The starting design is a 94-residue minibinder that lays a four-stranded sheet against its target, a DUF861 domain-containing protein from Actinomycetes. All structures and binding outcomes described here come from computation, not experiment.

Target sequence: MPSVKPASADVKFTPCAYVTAETLIEGDPQEREHTYFARDGFVIGAWEAQPYTEHIDAYPSDEFCTVLRGSVTLTADEGESHTFKAGESFTIEAGWAGTWRVHEPFLKLFAAASPN

Starting binder sequence: RLTLEEAIEALLEAAETEEASLVEYEAPSGFTAVISMNSLEDEDARPQVNVRFPSGSRLRLVADEPVRTEEEAVEAFRELEDEAEERLERLRAQ

Backbone model:
Amino acid sequence: MPSVKPASADVKFTPCAYVTAETLIEGDPQEREHTYFARDGFVIGAWEAQPYTEHIDAYPSDEFCTVLRGSVTLTADEGESHTFKAGESFTIEAGWAGTWRVHEPFLKLFAAASPN
Amino acid sequence: RLTLEEAIEALLEAAETEEASLVEYEAPSGFTAVISMNSLEDEDARPQVNVRFPSGSRLRLVADEPVRTEEEAVEAFRELEDEAEERLERLRAQ
Repeated sequence: MPSVKPASADVKFTPCAYVTAETLIEGDPQEREHTYFARDGFVIGAWEAQPYTEHIDAYPSDEFCTVLRGSVTLTADEGESHTFKAGESFTIEAGWAGTWRVHEPFLKLFAAASPN
Repeated sequence: RLTLEEAIEALLEAAETEEASLVEYEAPSGFTAVISMNSLEDEDARPQVNVRFPSGSRLRLVADEPVRTEEEAVEAFRELEDEAEERLERLRAQ
């Protein structure tokens, strides 16, 4: 049955590993996540991490993010930087390449669609 | 290297005796994946497969519905592996 449910961060998170040793530049991400909704490559969830820096060769999804705690700086390979903190939202397009730096304990909500 | 079935068994066994964990396996077709899931005691236990293809591209696969039993979890992981295999075939045809 179709439903409406809260997207509260007061839920149990599960370890995940989107960051690898090959892409990790600095820090220990200790990633965890929760999935509120998933269907046909569209995922809505929450993701948390400790401070770390990673280089991303190609972001895997078109994604909308809202920062609930902490801050992150995205620096495109061409040098353009944007920093987002709690209360702010941003988008990332699939294929984006650059550096993802988490500055302090970080939590975001996201909605992501993988290209076919 | 673990098969998908062995990885699922390891994941489910770890969830009973410790915090939820990540289990890595390599598919015979050539991709690697890390599987994860919340404890089946949770209302929202949802199998997830994070795939890394030989090309370097990634794919996050998440079950459409939560699972309630080990049998349901196994079936969900198999379905996600089938989807990863289909994506690998498409990538190789390009």

On the binder's first two strands, L22 rests against target P15, C16 and A17, and N38 hydrogen-bonds to target T14 in the same loop. Q48, N50, R58 and R60, on the third and fourth strands, surround target Y18. From the second helix, R87 reaches the backbone of target P115. Throughout, residues belong to the binder unless marked as the target's.

## Design 1: N50→D

N50→D is predicted to weaken binding. The third-strand asparagine lies against target Y18, and with aspartate there the binder cannot be placed reliably. The two side chains are similar in shape, so the likely cost is the added negative charge.

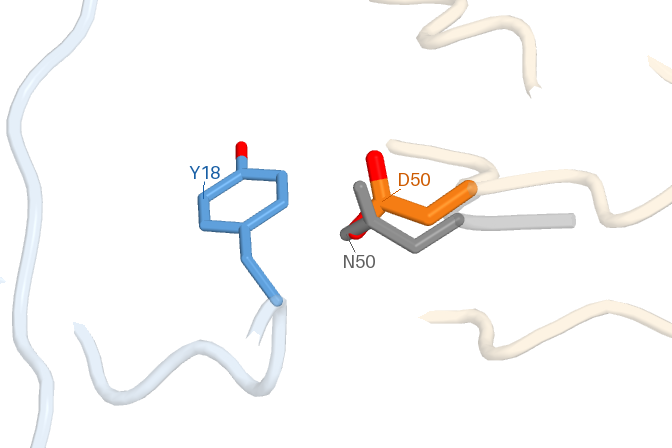
N50→D beside target Y18, with the old side chain in gray, the new one in orange and the target in blue. Throughout, dashed lines are the polar contacts of just the one model drawn; the text goes by what most predictions agree on, which may be fewer bonds.

## Design 2: S55→N

Predicted binding is essentially unchanged by S55→N. Neither side chain at this loop position makes lasting contact with the target. Nearby, R52 trades its packing against target T20 for a salt bridge to target E22, with no evident benefit. The starting design remains the running best.

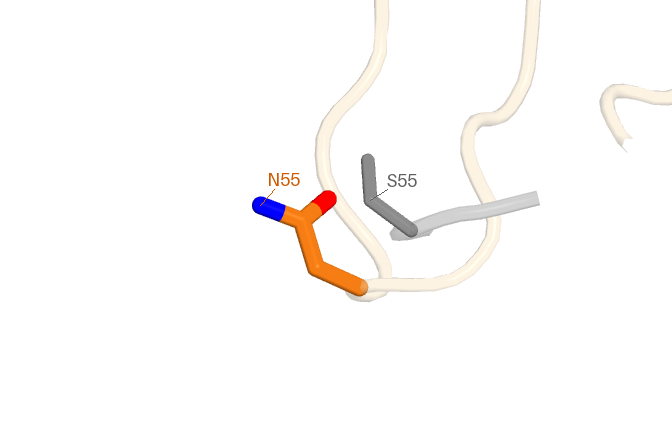
S55→N, with no target residue near enough to show.

## Design 3: L22→A + S36→K

Together, L22→A + S36→K are predicted to weaken binding greatly. No dependable pose emerges. Alanine removes most of the nonpolar side chain that covers target P15, C16 and A17, while lysine puts a long, charged group where the second-strand serine only grazes target T14 and P15. Either could be responsible.

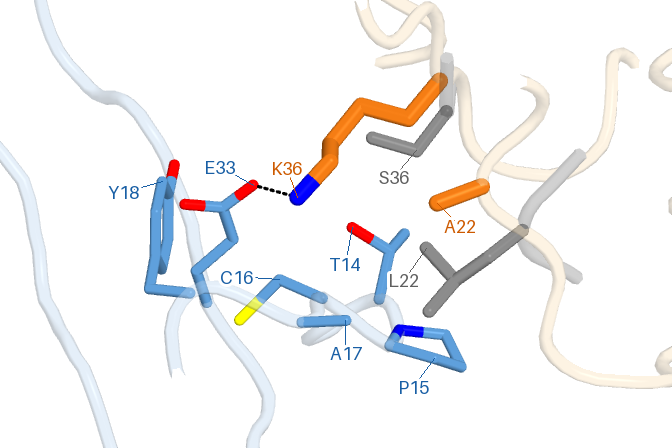
L22→A + S36→K near target T14 through Y18 and target E33.

## Design 4: R46→M + D64→Y

The pair R46→M + D64→Y is predicted to weaken binding. Both positions lie in loops, R46 against target T35 and D64 close to the like charge of target D40. Removing that repulsion might help on its own, but the modelled complex is too uncertain to show what either new side chain does.

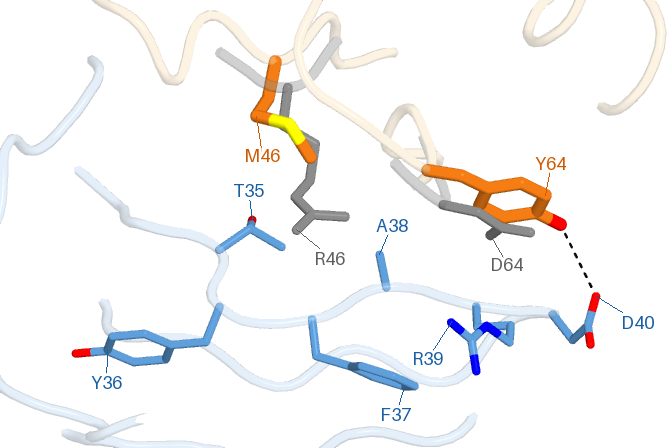
R46→M + D64→Y alongside target T35 through D40.

## Design 5: A20→G + E43→P + R78→E

With A20→G + E43→P + R78→E, predicted binding stays about level. A20, on the first strand, brushes target T14 and P15, and glycine retains only the light touch on the proline. Loop position 43 and helix position 78 engage the target neither before nor after. R52 gains a salt bridge to target E22, but the substitutions are not kept.

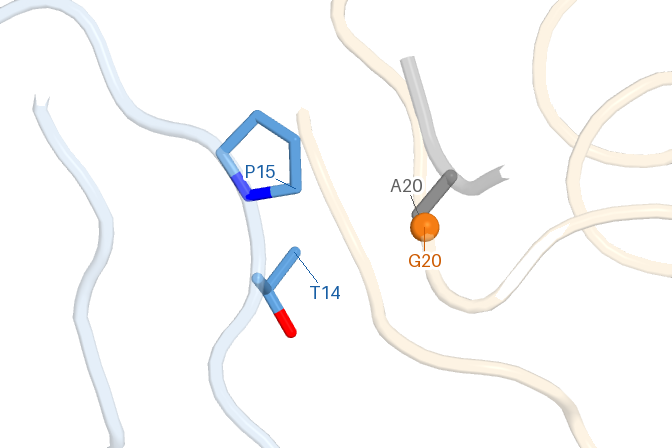
A20→G next to target T14 and P15.

## Design 6: Q48→G

Q48→G is predicted to strengthen binding greatly. The third-strand glutamine hydrogen-bonds to target Y18 and E33, whereas glycine makes no stable contact. Elsewhere, A20 settles against target P15, S36 hydrogen-bonds to that proline's backbone, and D44 meets target H34. In exchange, N50, R60 and V62 lose their packing against target Y18, F110 and A38, respectively.

Removing the side chain plausibly lets the sheet sit more snugly on the target loop, which suggests that even a hydrogen-bonded residue can obstruct a better fit. This design becomes the running best.

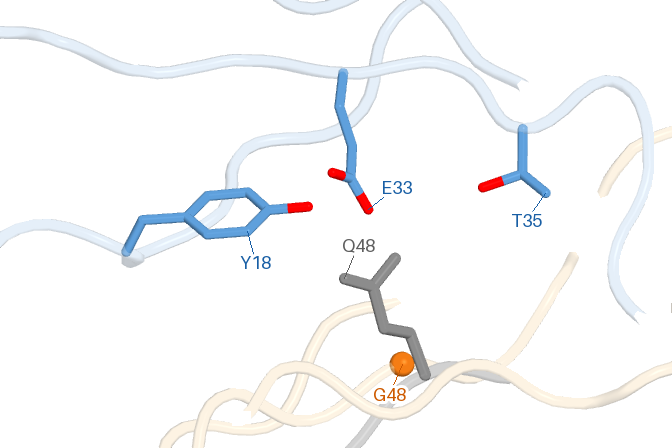
Q48→G with target Y18, E33 and T35.

## Design 7: S36→M + N38→P + R46→Y

Adding S36→M + N38→P + R46→Y is predicted to weaken binding. Methionine touches target C16 but gives up serine's hydrogen bond to the backbone of target P15. Proline loses asparagine's hydrogen bond to target T14, and D42 loses a salt bridge to target K12. Tyrosine spreads across target T35 through A38, yet the wider packing apparently fails to repay these polar losses.

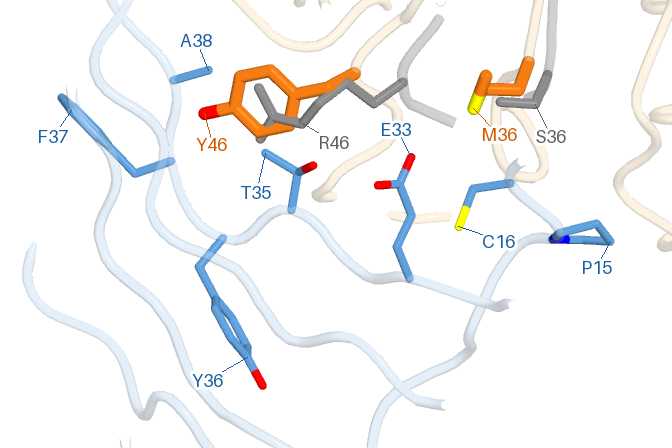
S36→M and R46→Y with target P15, C16, E33 and T35 through A38.

## Design 8: R60→W + R87→S

Binding is predicted to weaken with R60→W + R87→S. In the running best, R60 both leans on target Y18 and forms a salt bridge with target E33. Tryptophan touches both residues but cannot pair with the charge. Serine, much shorter than R87, loses the hydrogen bond to the backbone of target P115. Either loss may matter.

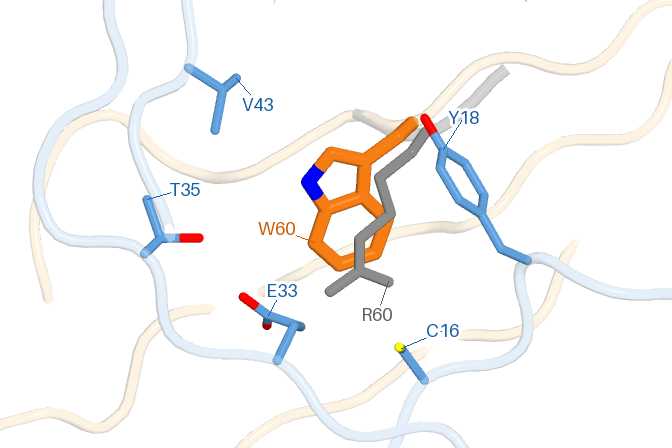
R60→W among target C16, Y18, E33, T35 and V43.

## Design 9: E18→I + V34→P + R87→M

E18→I + V34→P + R87→M is predicted to weaken binding sharply. The binder no longer has a well-defined placement. E18, in a loop, has no regular partner, but V34 covers target A17 and R87 bonds to target P115. Proline lacks a backbone NH and may disrupt the second strand, although its effect is not isolated here.

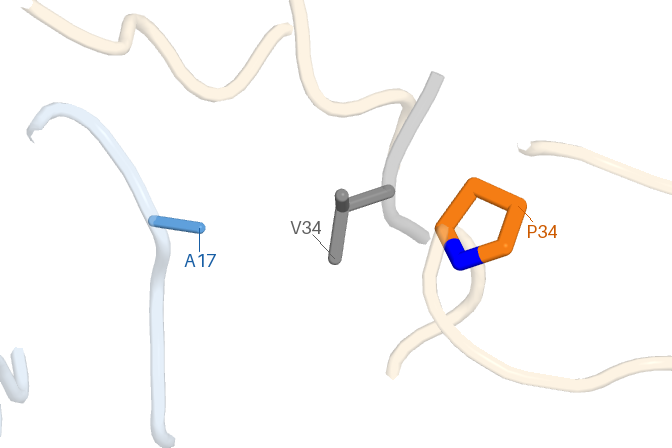
V34→P near target A17, with the variant superimposed on the earlier design's pose.

## Design 10: A15→L + A20→G

The combination A15→L + A20→G is predicted to strengthen binding. Position 15, on the first helix, stays out of the interface, and glycine eases the packing on target P15 to a light touch. N38 gains a hydrogen bond to the backbone of target F13, while D64 no longer lies close to target D40.

Extra room at position 20 may permit this adjustment. However, the same glycine accompanies no gain in design 5, so the leucine or the presence of G48 may also count. Both substitutions enter the running best.

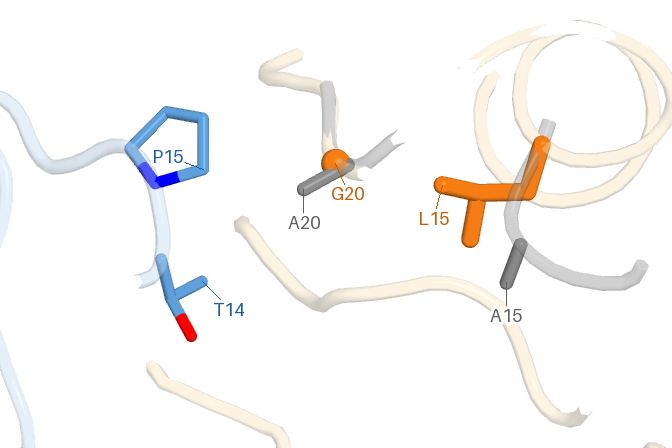
A15→L + A20→G, shown with target T14 and P15.

## Design 11: G20→A + M37→A + S55→N

G20→A + M37→A + S55→N is predicted to weaken binding considerably. Alanine again presses on target P15, position 37 still only skims target T14, and position 55 remains unengaged. These small differences do not explain so large a loss. Crowding at position 20 and poorer support of the second strand without M37 are both possible.

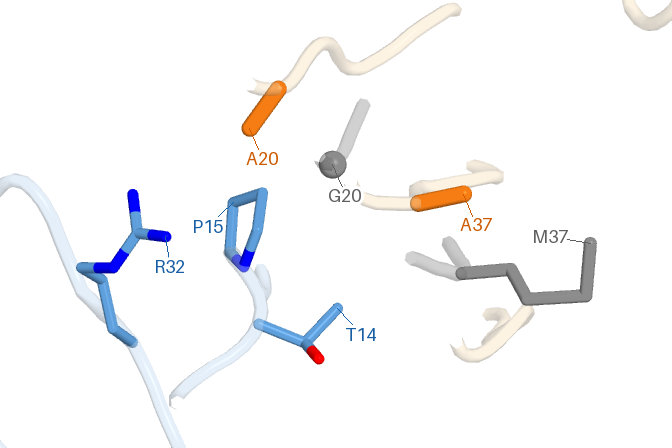
G20→A and M37→A with target T14, P15 and R32.

## Design 12: V34→L + D42→E + R60→I

A large weakening of binding is predicted for V34→L + D42→E + R60→I. The original residues contact target A17, K12 and Y18, respectively, and the variant yields no trustworthy pose. Isoleucine cannot preserve R60's salt bridge to target E33, but the longer side chains at positions 34 and 42 could also spoil the fit.

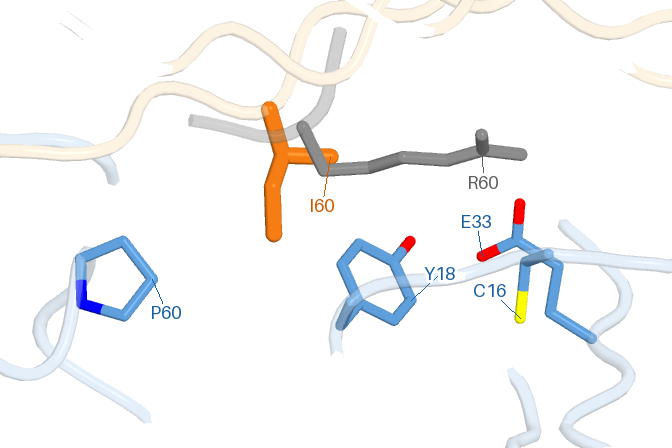
R60→I with target C16, Y18, E33 and P60.

## Design 13: E43→P + R78→E + D82→R

E43→P + R78→E + D82→R is predicted to strengthen binding. None of these positions holds a contact with the target before or after, although R60 gains packing against target C16 and E33. The effect is presumably indirect: proline may stiffen its loop, or the altered charges may steady the second helix. Design 5 carries the first two substitutions in a different background, so it does not single out D82→R. All three join the running best.

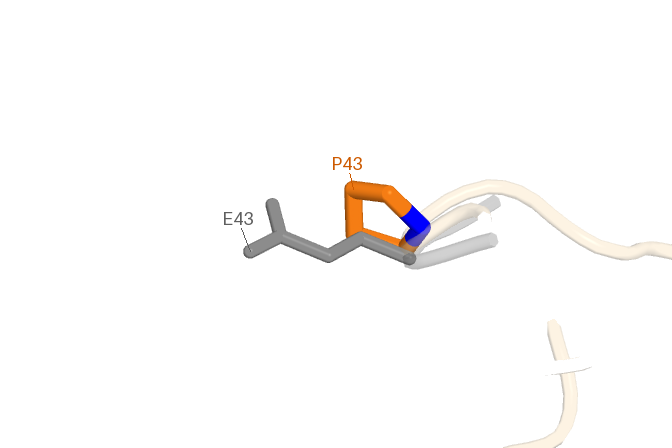
E43→P, with no target residue close enough to appear.

## Design 14: G20→L

On its own, G20→L is predicted to weaken binding greatly. Leucine packs against target P15, and some contacts appear elsewhere, including N50 with target Y18. However, N38 and N50 lose their hydrogen bonds to the backbone of target F13 and A17, and D42 leaves target K12. Bulk here probably wedges the sheet away from the target loop, a reading consistent with designs 10 and 11.

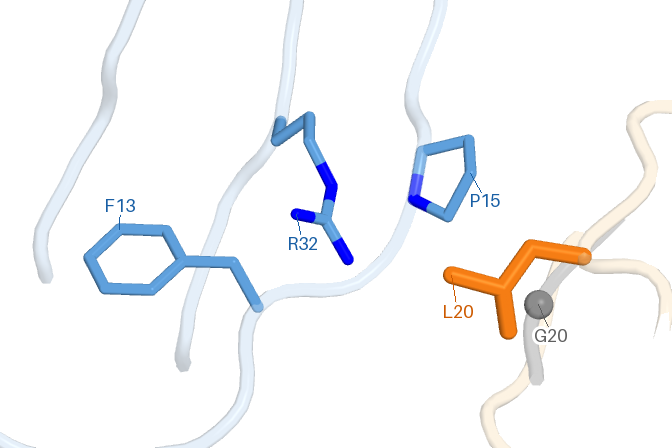
G20→L beside target F13, P15 and R32.

## Design 15: L22→G

Binding is predicted to weaken severely with L22→G. Leucine covers target P15 and C16, and without it no reliable complex is found. This nonpolar contact appears to anchor the binder, though glycine may also loosen the first strand.

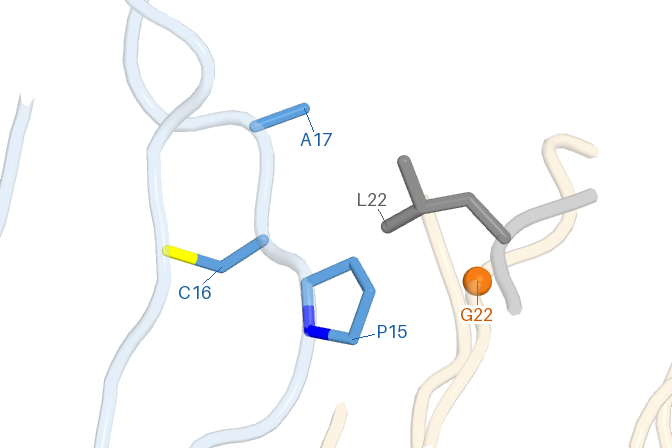
L22→G facing target P15, C16 and A17.

## Design 16: L22→A + N38→P + R87→A

L22→A + N38→P + R87→A is predicted to weaken binding greatly. A22 still reaches target P15 but misses target C16. P38 cannot make asparagine's hydrogen bonds to target F13 and T14, and A87 loses the one to target P115. S36 also releases the backbone of target P15. New contacts, including E19 with target K12, seem unable to offset the combined damage.

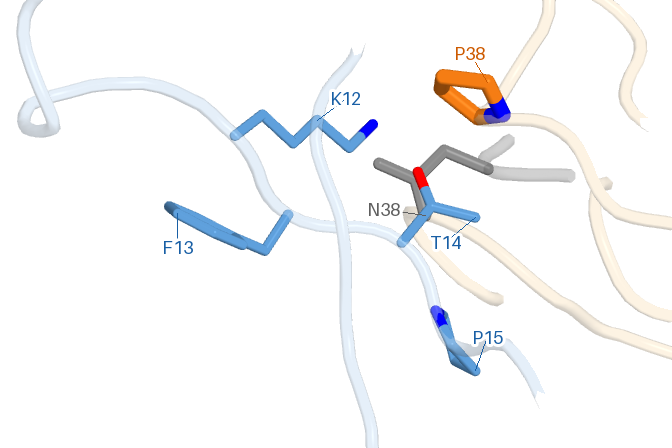
N38→P next to target K12 through P15.

## Design 17: D42→S + R58→Q + R60→K

The set D42→S + R58→Q + R60→K is predicted to weaken binding sharply. Serine scarcely reaches target K12. Glutamine keeps the hydrogen bond to the backbone of target Y18 but loses the salt bridge to target E54. Lysine preserves the salt bridge to target E33 and the packing on target Y18, but no longer packs against target C16 or E33. S36 and N38 also lose their bonds to the target backbone. Each replacement seems to do only part of the original residue's job.

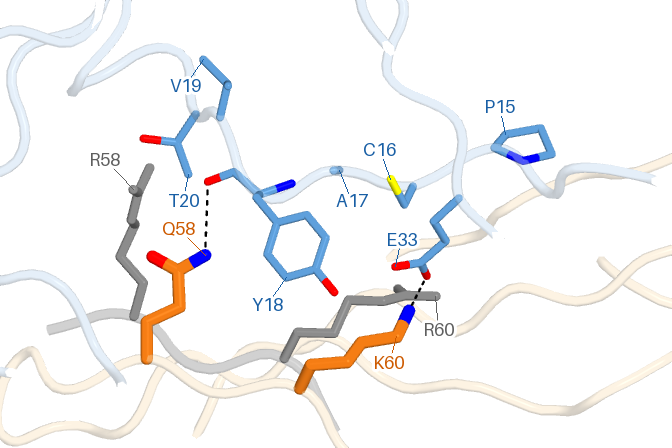
R58→Q and R60→K with target P15 through T20 and target E33.

## Design 18: S21→E + R87→A

S21→E + R87→A is predicted to weaken binding. First-strand position 21 only grazes target P15 with either side chain. Alanine removes the hydrogen bond to the backbone of target P115, and R60 loses packing on target C16 and E33. Every design that replaces R87 fares worse, which suggests that it contributes, but it is never changed alone.

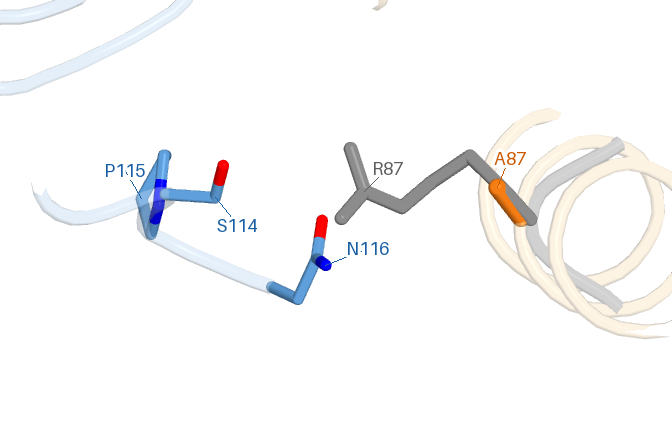
R87→A near target S114, P115 and N116.

## The resulting design

Design 13 is the best overall, carrying A15→L + A20→G + E43→P + Q48→G + R78→E + D82→R. Its interface is modelled with confidence, and it is predicted to bind far more strongly than the starting design.

Final binder sequence: RLTLEEAIEALLEALETEEGSLVEYEAPSGFTAVISMNSLEDPDARPGVNVRFPSGSRLRLVADEPVRTEEEAVEAFEELEREAEERLERLRAQ

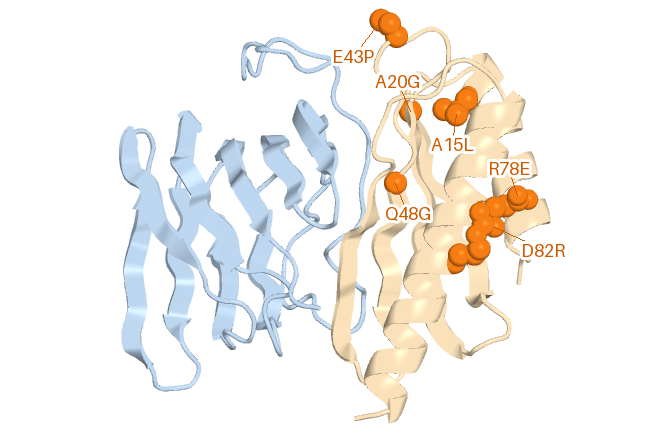
The final complex, with the target in pale blue, the binder in pale orange and the side chains that differ from the start as orange spheres.

The predictions favor a sheet fitted closely to the target loop from K12 to Y18. Nonpolar L22 covers target P15 and C16, and V34 covers target A17. Short polar side chains at S36, N38 and N50 supply hydrogen bonds, largely to the loop's backbone, while D42 rests on target K12. Arginines suit positions 58 and 60, where they engage target Y18 and pair with target E54 and E33, and probably position 87, which reaches target P115. Much of this evidence comes from combined substitutions, and the clearest individual preferences are for leucine at 22 and glycine at 20 and 48.

The predictions disfavor bulk at position 20, glutamine at 48, a trimmed side chain at 22 and a negative charge at 50. Less directly, they argue against placing proline in the second strand or trading the interface's hydrogen bonds and salt bridges for larger nonpolar side chains.